Mutations in an antibody Fv against HigA

The target is killer suppression protein HigA from Burkholderiales: MGLEVAFRSKELRSTCESPAKAKRELGEGAAAALRRYLADLEAAETVAELVEMGLDFENCGSKVGLIRFGLSEGRHLYCEVNHQHVPMSGEAVDWSKVSRLKVIHIGGDL

The starting binder pairs a heavy and a light variable domain: VH: EVTLKESGPALVKPTQTLTLTCTFSGFSLTKIADIVGWIRQPPGKALEWLANIFGDDYKYYNPSLKNRLTISKDTSKNQVVLTMTNMDPVDTATYYCARRYLRRLDVWGQGTMVTVSS VL: DIQMTQSPSSLSASVGDRVTITCLASEDIGKLLAWYQQKPGKAPKLLIYAASRLQSGVPSRFSGSGSGTDYTLTISSLQPEDFATYYCQQNKSLPLTFGGGTKVEIK

This is the structural model for those sequences.
Amino acid sequence: MGLEVAFRSKELRSTCESPAKAKRELGEGAAAALRRYLADLEAAETVAELVEMGLDFENCGSKVGLIRFGLSEGRHLYCEVNHQHVPMSGEAVDWSKVSRLKVIHIGGDL
Amino acid sequence: EVTLKESGPALVKPTQTLTLTCTFSGFSLTKIADIVGWIRQPPGKALEWLANIFGDDYKYYNPSLKNRLTISKDTSKNQVVLTMTNMDPVDTATYYCARRYLRRLDVWGQGTMVTVSS
Amino acid sequence: DIQMTQSPSSLSASVGDRVTITCLASEDIGKLLAWYQQKPGKAPKLLIYAASRLQSGVPSRFSGSGSGTDYTLTISSLQPEDFATYYCQQNKSLPLTFGGGTKVEIK
Repeated sequence: MGLEVAFRSKELRSTCESPAKAKRELGEGAAAALRRYLADLEAAETVAELVEMGLDFENCGSKVGLIRFGLSEGRHLYCEVNHQHVPMSGEAVDWSKVSRLKVIHIGGDL
Repeated sequence: EVTLKESGPALVKPTQTLTLTCTFSGFSLTKIADIVGWIRQPPGKALEWLANIFGDDYKYYNPSLKNRLTISKDTSKNQVVLTMTNMDPVDTATYYCARRYLRRLDVWGQGTMVTVSS
Repeated sequence: DIQMTQSPSSLSASVGDRVTITCLASEDIGKLLAWYQQKPGKAPKLLIYAASRLQSGVPSRFSGSGSGTDYTLTISSLQPEDFATYYCQQNKSLPLTFGGGTKVEIK
């Protein structure tokens, strides 16, 4: 059991699911960081649990529920909340109710 | 309850290959989130990380050990095996296996002392 | 490789003393830091993770703080069972690396 992770494209899924492909496309440092984040996502049941374990992610102000995790050398793993309605607590996302994410980009700044 | 226990020889001669087995219970080591690592500690010295194996069989090694390490698992036996080649007296240490979960080594085996001498 | 520099290497203290141990990382580790306690002949035991979060079953006299490169373990009132060696460990990147240890001895 853990966060449910979807992918915007077949290419993104392939990069996340193949360590060899990630290494070729991202280099060793970023590929290793990506793999560690994917392990964290599988272990946590909600995004709030990632914060509890000490992971920092950045809210991307361009869209509610869009976040990114630093990989290396200016590269990031971008994820968006993948619920029909983004869970909210007041004006902020309620991360304790976020159990679904979609990978939308891996690379440099959007 | 998660437990891990190391087994292997207490004495190894220089140049021999060390094989250590970590037998675990309370988790299945089949998910990328479940990781077993090996750490060693020379007498009176600091801890040194050696290798990790993930539930999907991906592996990372400490690069300072010059490719002397091989880690593998057999999930049907709940075992992780570490092999370290070309042992030297400086490799004398207590060897631990531990579970890594949510970015911490939360459960450790009791350790097994390995002495390398003629 | 991220190097972890721990200080002091040893200290002497009395039961009831406040003890502070520091750990410096060679680069920003984003609070991905754990503290372990080790008694002679025993395996390390996890005390603190994520720099400041207390592992289940660990007494509240233990606390951790810090961010960036600078981290601290504090024992607010030292107990007889706290005489041990303490290690920090960064969990940000491979290779995983430990501090050199701080031995806390009875005065």

The site is mostly helical. Target R35 and R36 supply positive charge, D40 and E42 negative charge, and L38, A39 and A43 a nonpolar surface. Target E52 and M53 lead into a loop at G54 and L55. Binder residues are marked heavy or light and numbered sequentially along each chain. All complexes here are modeled, and the binding outcomes are predictions drawn from them, not measurements.

Is the binder improved by heavy Y58→G? This CDR-H2 tyrosine rests against target P19 and R35.

Result: It appears not; predicted binding hardly changes, and the start remains the incumbent, or best design so far. Glycine only grazes target P19, suggesting that the ring's contacts contribute little.

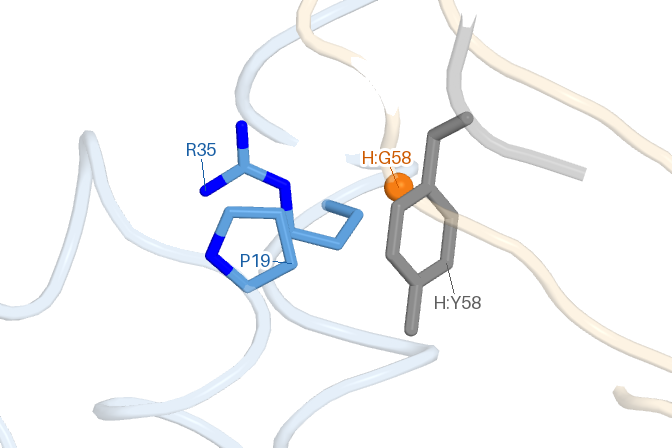
Heavy Y58→G beside target P19 and R35, with the old side chain gray, the new residue orange and the target's residues blue. Here and below, any dashes link polar atoms that lie close in one sampled model; the discussion ignores those that don't recur across predictions.

What is the impact of heavy L102→A? This CDR-H3 leucine lies against target A43 and M53.

Result: Predicted binding strength increases, and the variant becomes the incumbent. Alanine keeps the contact with target M53 and gives up A43. A smaller side chain may fit more easily here.

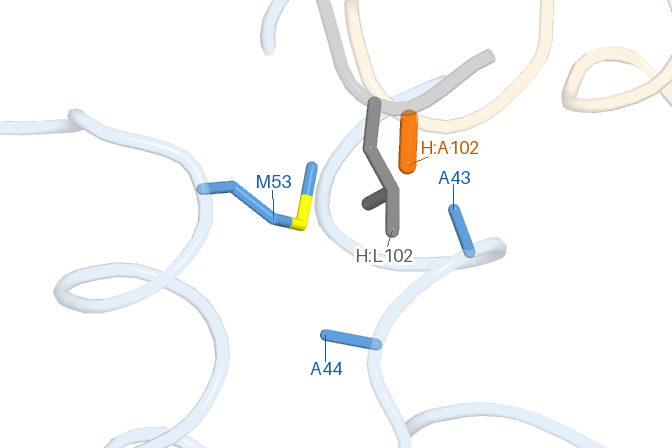
Heavy L102→A with target A43, A44 and M53.

Does light A50→Y make predicted binding tighter or looser? In the incumbent, this CDR-L2 alanine just brushes target E52, M53 and G54.

Result: Far looser, by prediction, so alanine stays. The variant cannot be placed reliably on the target, leaving its contacts unknown. There is plausibly too little room for an aromatic ring.

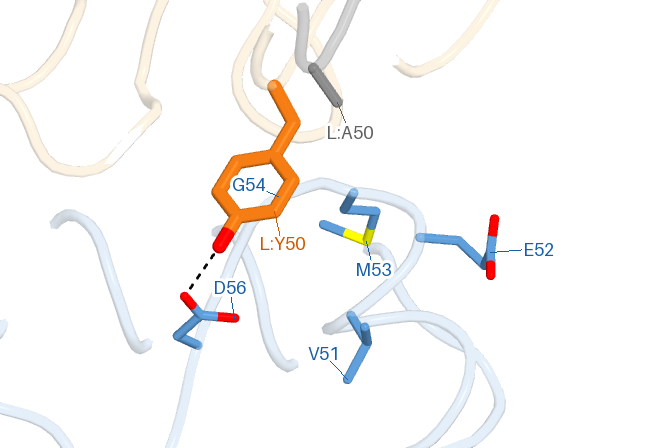
Light A50→Y with target V51, E52, M53, G54 and D56.

Is the binder improved by heavy A33→S, R100→D and A102→L together? Heavy A33 touches target E42 and A43, with a backbone hydrogen bond to E42. Heavy R100 sits near the like-charged target R36, and heavy A102 meets target M53.

Result: It appears so; predicted binding improves, and all three mutations enter the incumbent. Serine adds a hydrogen bond to target E42 and contact with A39, aspartate forms a salt bridge with target R36, and leucine regains target A43. Since leucine fared worse than alanine earlier, the gain probably comes from the added hydrogen bond, the relief of repulsion, or both.

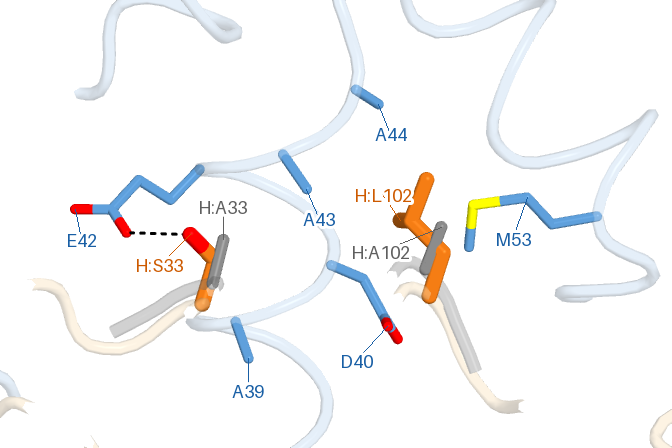
Heavy A33→S and A102→L with target A39, D40, E42, A43, A44 and M53.

How does heavy Y58→G affect computed binding in this incumbent? The tyrosine still lies against target P19 and R35.

Result: Predicted strength is essentially unaffected, and tyrosine stays. Glycine scarcely reaches target P19, but heavy K59 and Y60 pick up contacts with target K23, which may compensate.

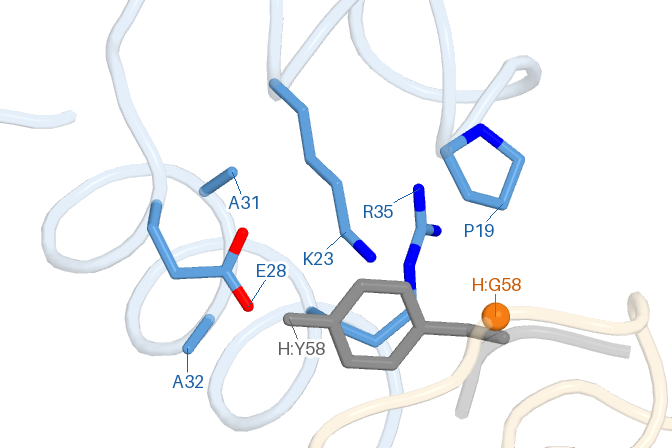
Heavy Y58→G with target P19, K23, E28, A31, A32 and R35.

Is a variant with heavy Y58→D, heavy R103→M and light K31→R predicted to bind more tightly or more loosely? Heavy Y58 contacts target P19 and R35. Heavy R103 forms a salt bridge with target D40 while lying against the like-charged R36, and light K31 grazes target G54.

Result: More loosely, in the prediction, so the incumbent stands. Aspartate gains salt bridges to target K23 and R35, while light R31 finds no lasting contact. Methionine lies against target R36, Y37 and D40 but cannot pair with the acid's charge. That lost bridge is a plausible cause, though the mutations are not separated.

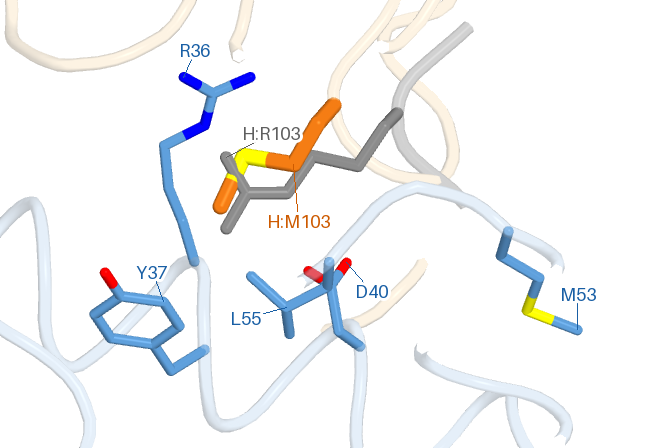
Heavy R103→M with target R36, Y37, D40, M53 and L55.

Is the binder improved by heavy I35→L, Y58→F and L102→N? The isoleucine brushes target R36 and A39, the tyrosine meets target P19 and R35, and the leucine meets target A43 and M53.

Result: It appears not; predicted binding is about the same, and none is kept. Heavy L35 grazes target R36, phenylalanine extends to target K23, A31 and A32, and asparagine retains only target A43. The light chain loses some packing, so gains and losses may cancel.

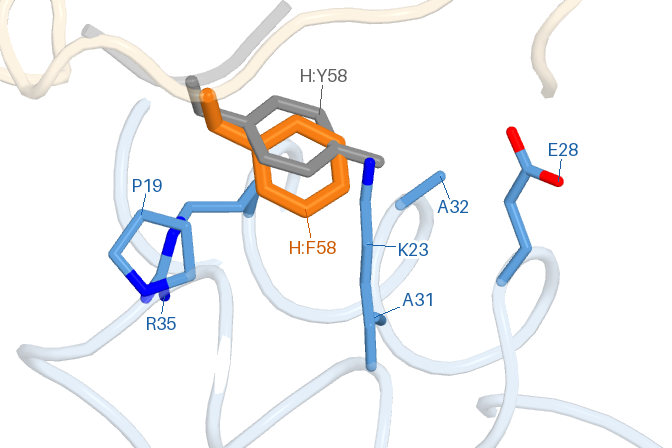
Heavy Y58→F with target P19, K23, E28, A31, A32 and R35.

What is the impact of heavy K31→L, Y58→V and D100→L? The lysine rests on target E42, the tyrosine on target P19 and R35, and the aspartate pairs with target R36.

Result: Computed binding strength stays about level, and the incumbent remains. Heavy L31 and V58 keep their predecessors' contacts, while heavy L100 hardly reaches target R36. Unless the other mutations mask a loss, the salt bridge at heavy 100 is dispensable, and avoiding repulsion there may matter more.

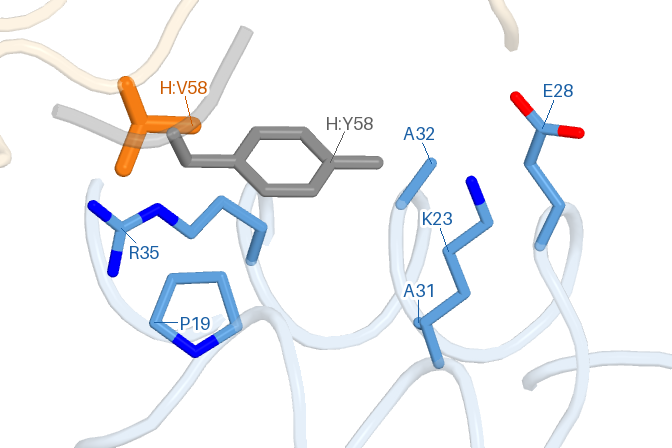
Heavy Y58→V with target P19, K23, E28, A31, A32 and R35.

Is heavy L102→A expected to tighten or loosen binding now that heavy S33 and D100 are present? The leucine contacts target A43 and M53.

Result: Binding is predicted to tighten, and this variant becomes the incumbent. Alanine keeps target M53, and neighboring heavy Y101 settles against target A43. That contact also appeared in the asparagine variant without a gain, so alanine's small size seems the likelier explanation.

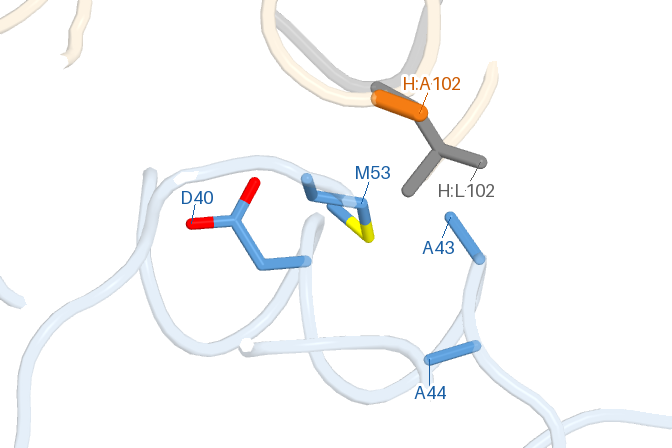
Heavy L102→A with target D40, A43, A44 and M53.

Is the binder improved by heavy Y58→M, A102→P and R104→K? The tyrosine touches target P19 and R35, the alanine touches target M53, and the arginine skims target R36 and M53.

Result: It appears not; predicted binding worsens, and the incumbent holds. Methionine preserves the tyrosine's contacts, and lysine makes no persistent one. Proline shifts to target A39, D40 and A43, while heavy Y101 loses target A43. Proline's rigid backbone may distort CDR-H3, though the other mutations could contribute.

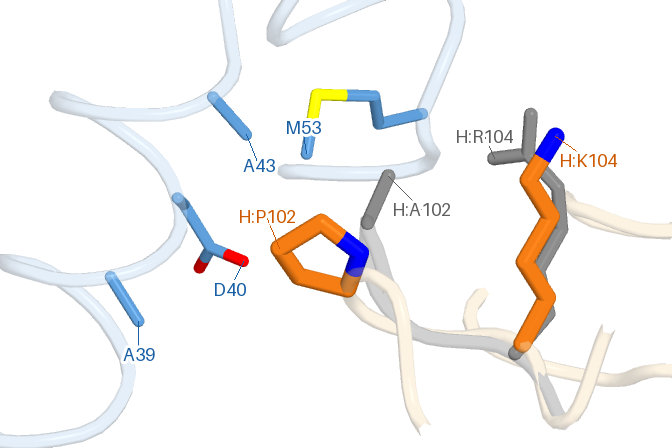
Heavy A102→P and R104→K with target A39, D40, A43 and M53.

What does heavy F54→V do to computed binding strength? This CDR-H2 ring leans on target R35.

Result: Predicted strength is little affected, and phenylalanine stays. Valine barely reaches target R35, but heavy Y60 gains a hydrogen bond to that arginine, perhaps offsetting the loss.

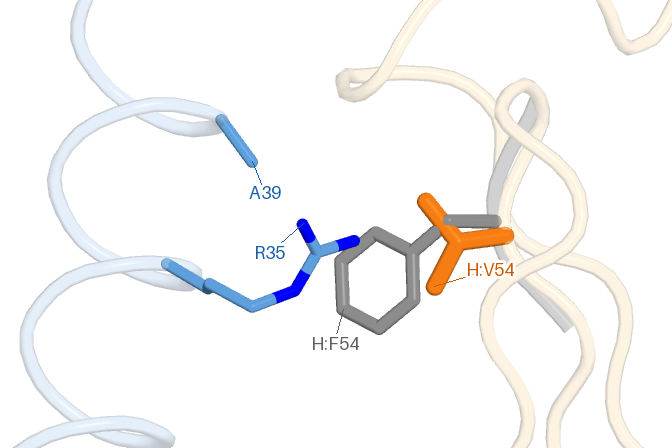
Heavy F54→V with target R35 and A39.

Is predicted binding tighter or looser with light R53→N? This CDR-L2 arginine lies against target E52 and hydrogen-bonds to its backbone.

Result: Neither; the variant is expected to bind about as well, and arginine stays. Asparagine loses the packing but keeps the hydrogen bond, so a shorter donor seems sufficient.

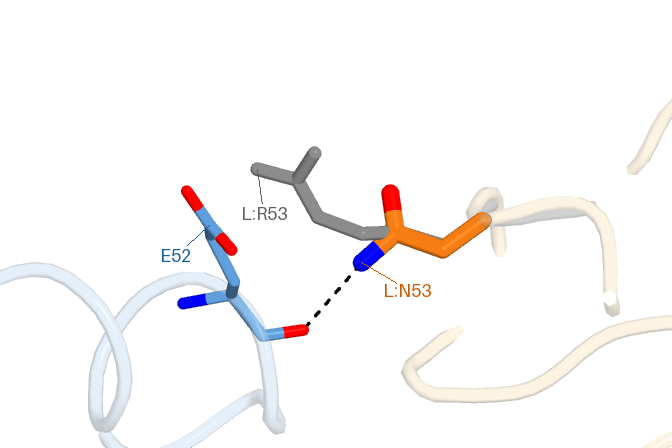
Light R53→N with target E52.

Is the binder improved by heavy D56→R? This CDR-H2 aspartate forms a salt bridge with target R35.

Result: It appears not; predicted binding is much the same, and aspartate stays. Arginine loses the bridge and only brushes target E42, while heavy Y58 gains a hydrogen bond to the backbone of target E17. The bridge may be worth little, or the new bond may replace it.

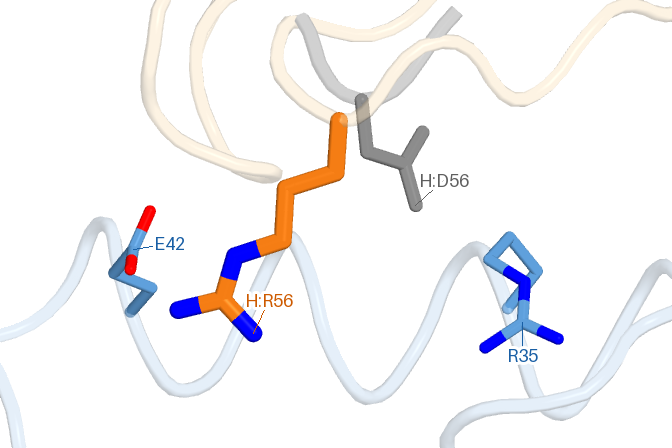
Heavy D56→R with target R35 and E42.

What is the impact of heavy Y58→I, heavy R103→K and light R53→E? Heavy Y58 meets target P19 and R35. Heavy R103 lies against target R36, D40 and L55, bridging to D40. Light R53 touches target E52 and bonds to its backbone.

Result: Predicted binding strength falls sharply, and the incumbent stands. Isoleucine keeps the tyrosine's contacts. Lysine retains the bridge and target L55 but no longer fits closely against target R36 and D40. Glutamate loses the hydrogen bond and brings negative charge near target E52, and light L32 and A50 lose contacts too. Poorer packing and repulsion could both contribute.

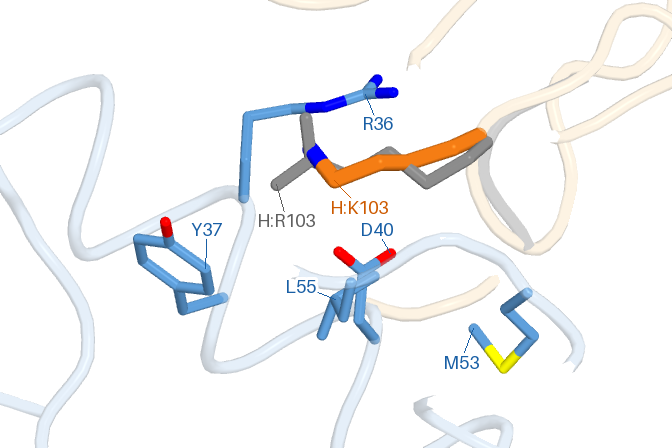
Heavy R103→K with target R36, Y37, D40, M53 and L55.

Is a variant with heavy Y101→P, light G30→L and light N91→Q expected to bind more tightly or more loosely? The tyrosine rests on target A43, the glycine has no stable contact, and the asparagine hydrogen-bonds to target R36.

Result: Far more loosely, by prediction, so none is kept. Proline loses target A43, leucine grazes target Y37 and G70, and glutamine keeps the bond to target R36. Proline or the loss of glycine could reshape a loop, but the contacts do not single out a cause.

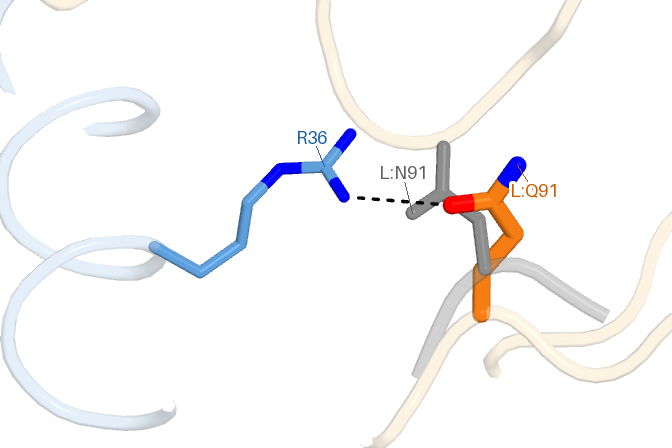
Light N91→Q with target R36.

The best design overall carries heavy A33→S, R100→D and L102→A, and is predicted to bind far better than the start: VH: EVTLKESGPALVKPTQTLTLTCTFSGFSLTKISDIVGWIRQPPGKALEWLANIFGDDYKYYNPSLKNRLTISKDTSKNQVVLTMTNMDPVDTATYYCARDYARRLDVWGQGTMVTVSS VL: DIQMTQSPSSLSASVGDRVTITCLASEDIGKLLAWYQQKPGKAPKLLIYAASRLQSGVPSRFSGSGSGTDYTLTISSLQPEDFATYYCQQNKSLPLTFGGGTKVEIK

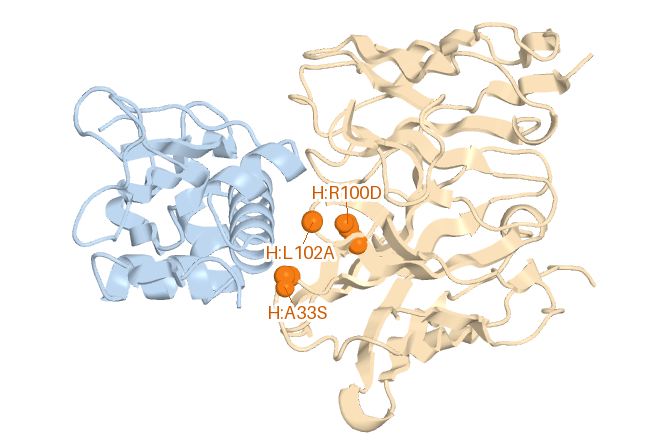
The final complex, with the target pale blue, the binder pale orange and the side chains that differ from the start as orange spheres.

The predictions favor an interface built around CDR-H1 and CDR-H3. The clearest preference is alanine at heavy 102, beside target M53, which beats leucine in two backgrounds. Serine at heavy 33, bonding to target E42, and aspartate at heavy 100, facing target R36, are favored as a pair, though an uncharged residue at heavy 100 may also serve. Arginine at heavy 103, paired with target D40, seems worth keeping, although it was replaced only alongside other mutations.

On the light chain, the predictions favor a small residue at 50 and are consistent with a hydrogen-bond donor at 53. Heavy 54, 56 and 58, around target R35, tolerate substantial change. The predictions argue against a bulky ring at light 50 and, less certainly, against positive charge at heavy 100, an acid at light 53, and proline at heavy 101 or 102.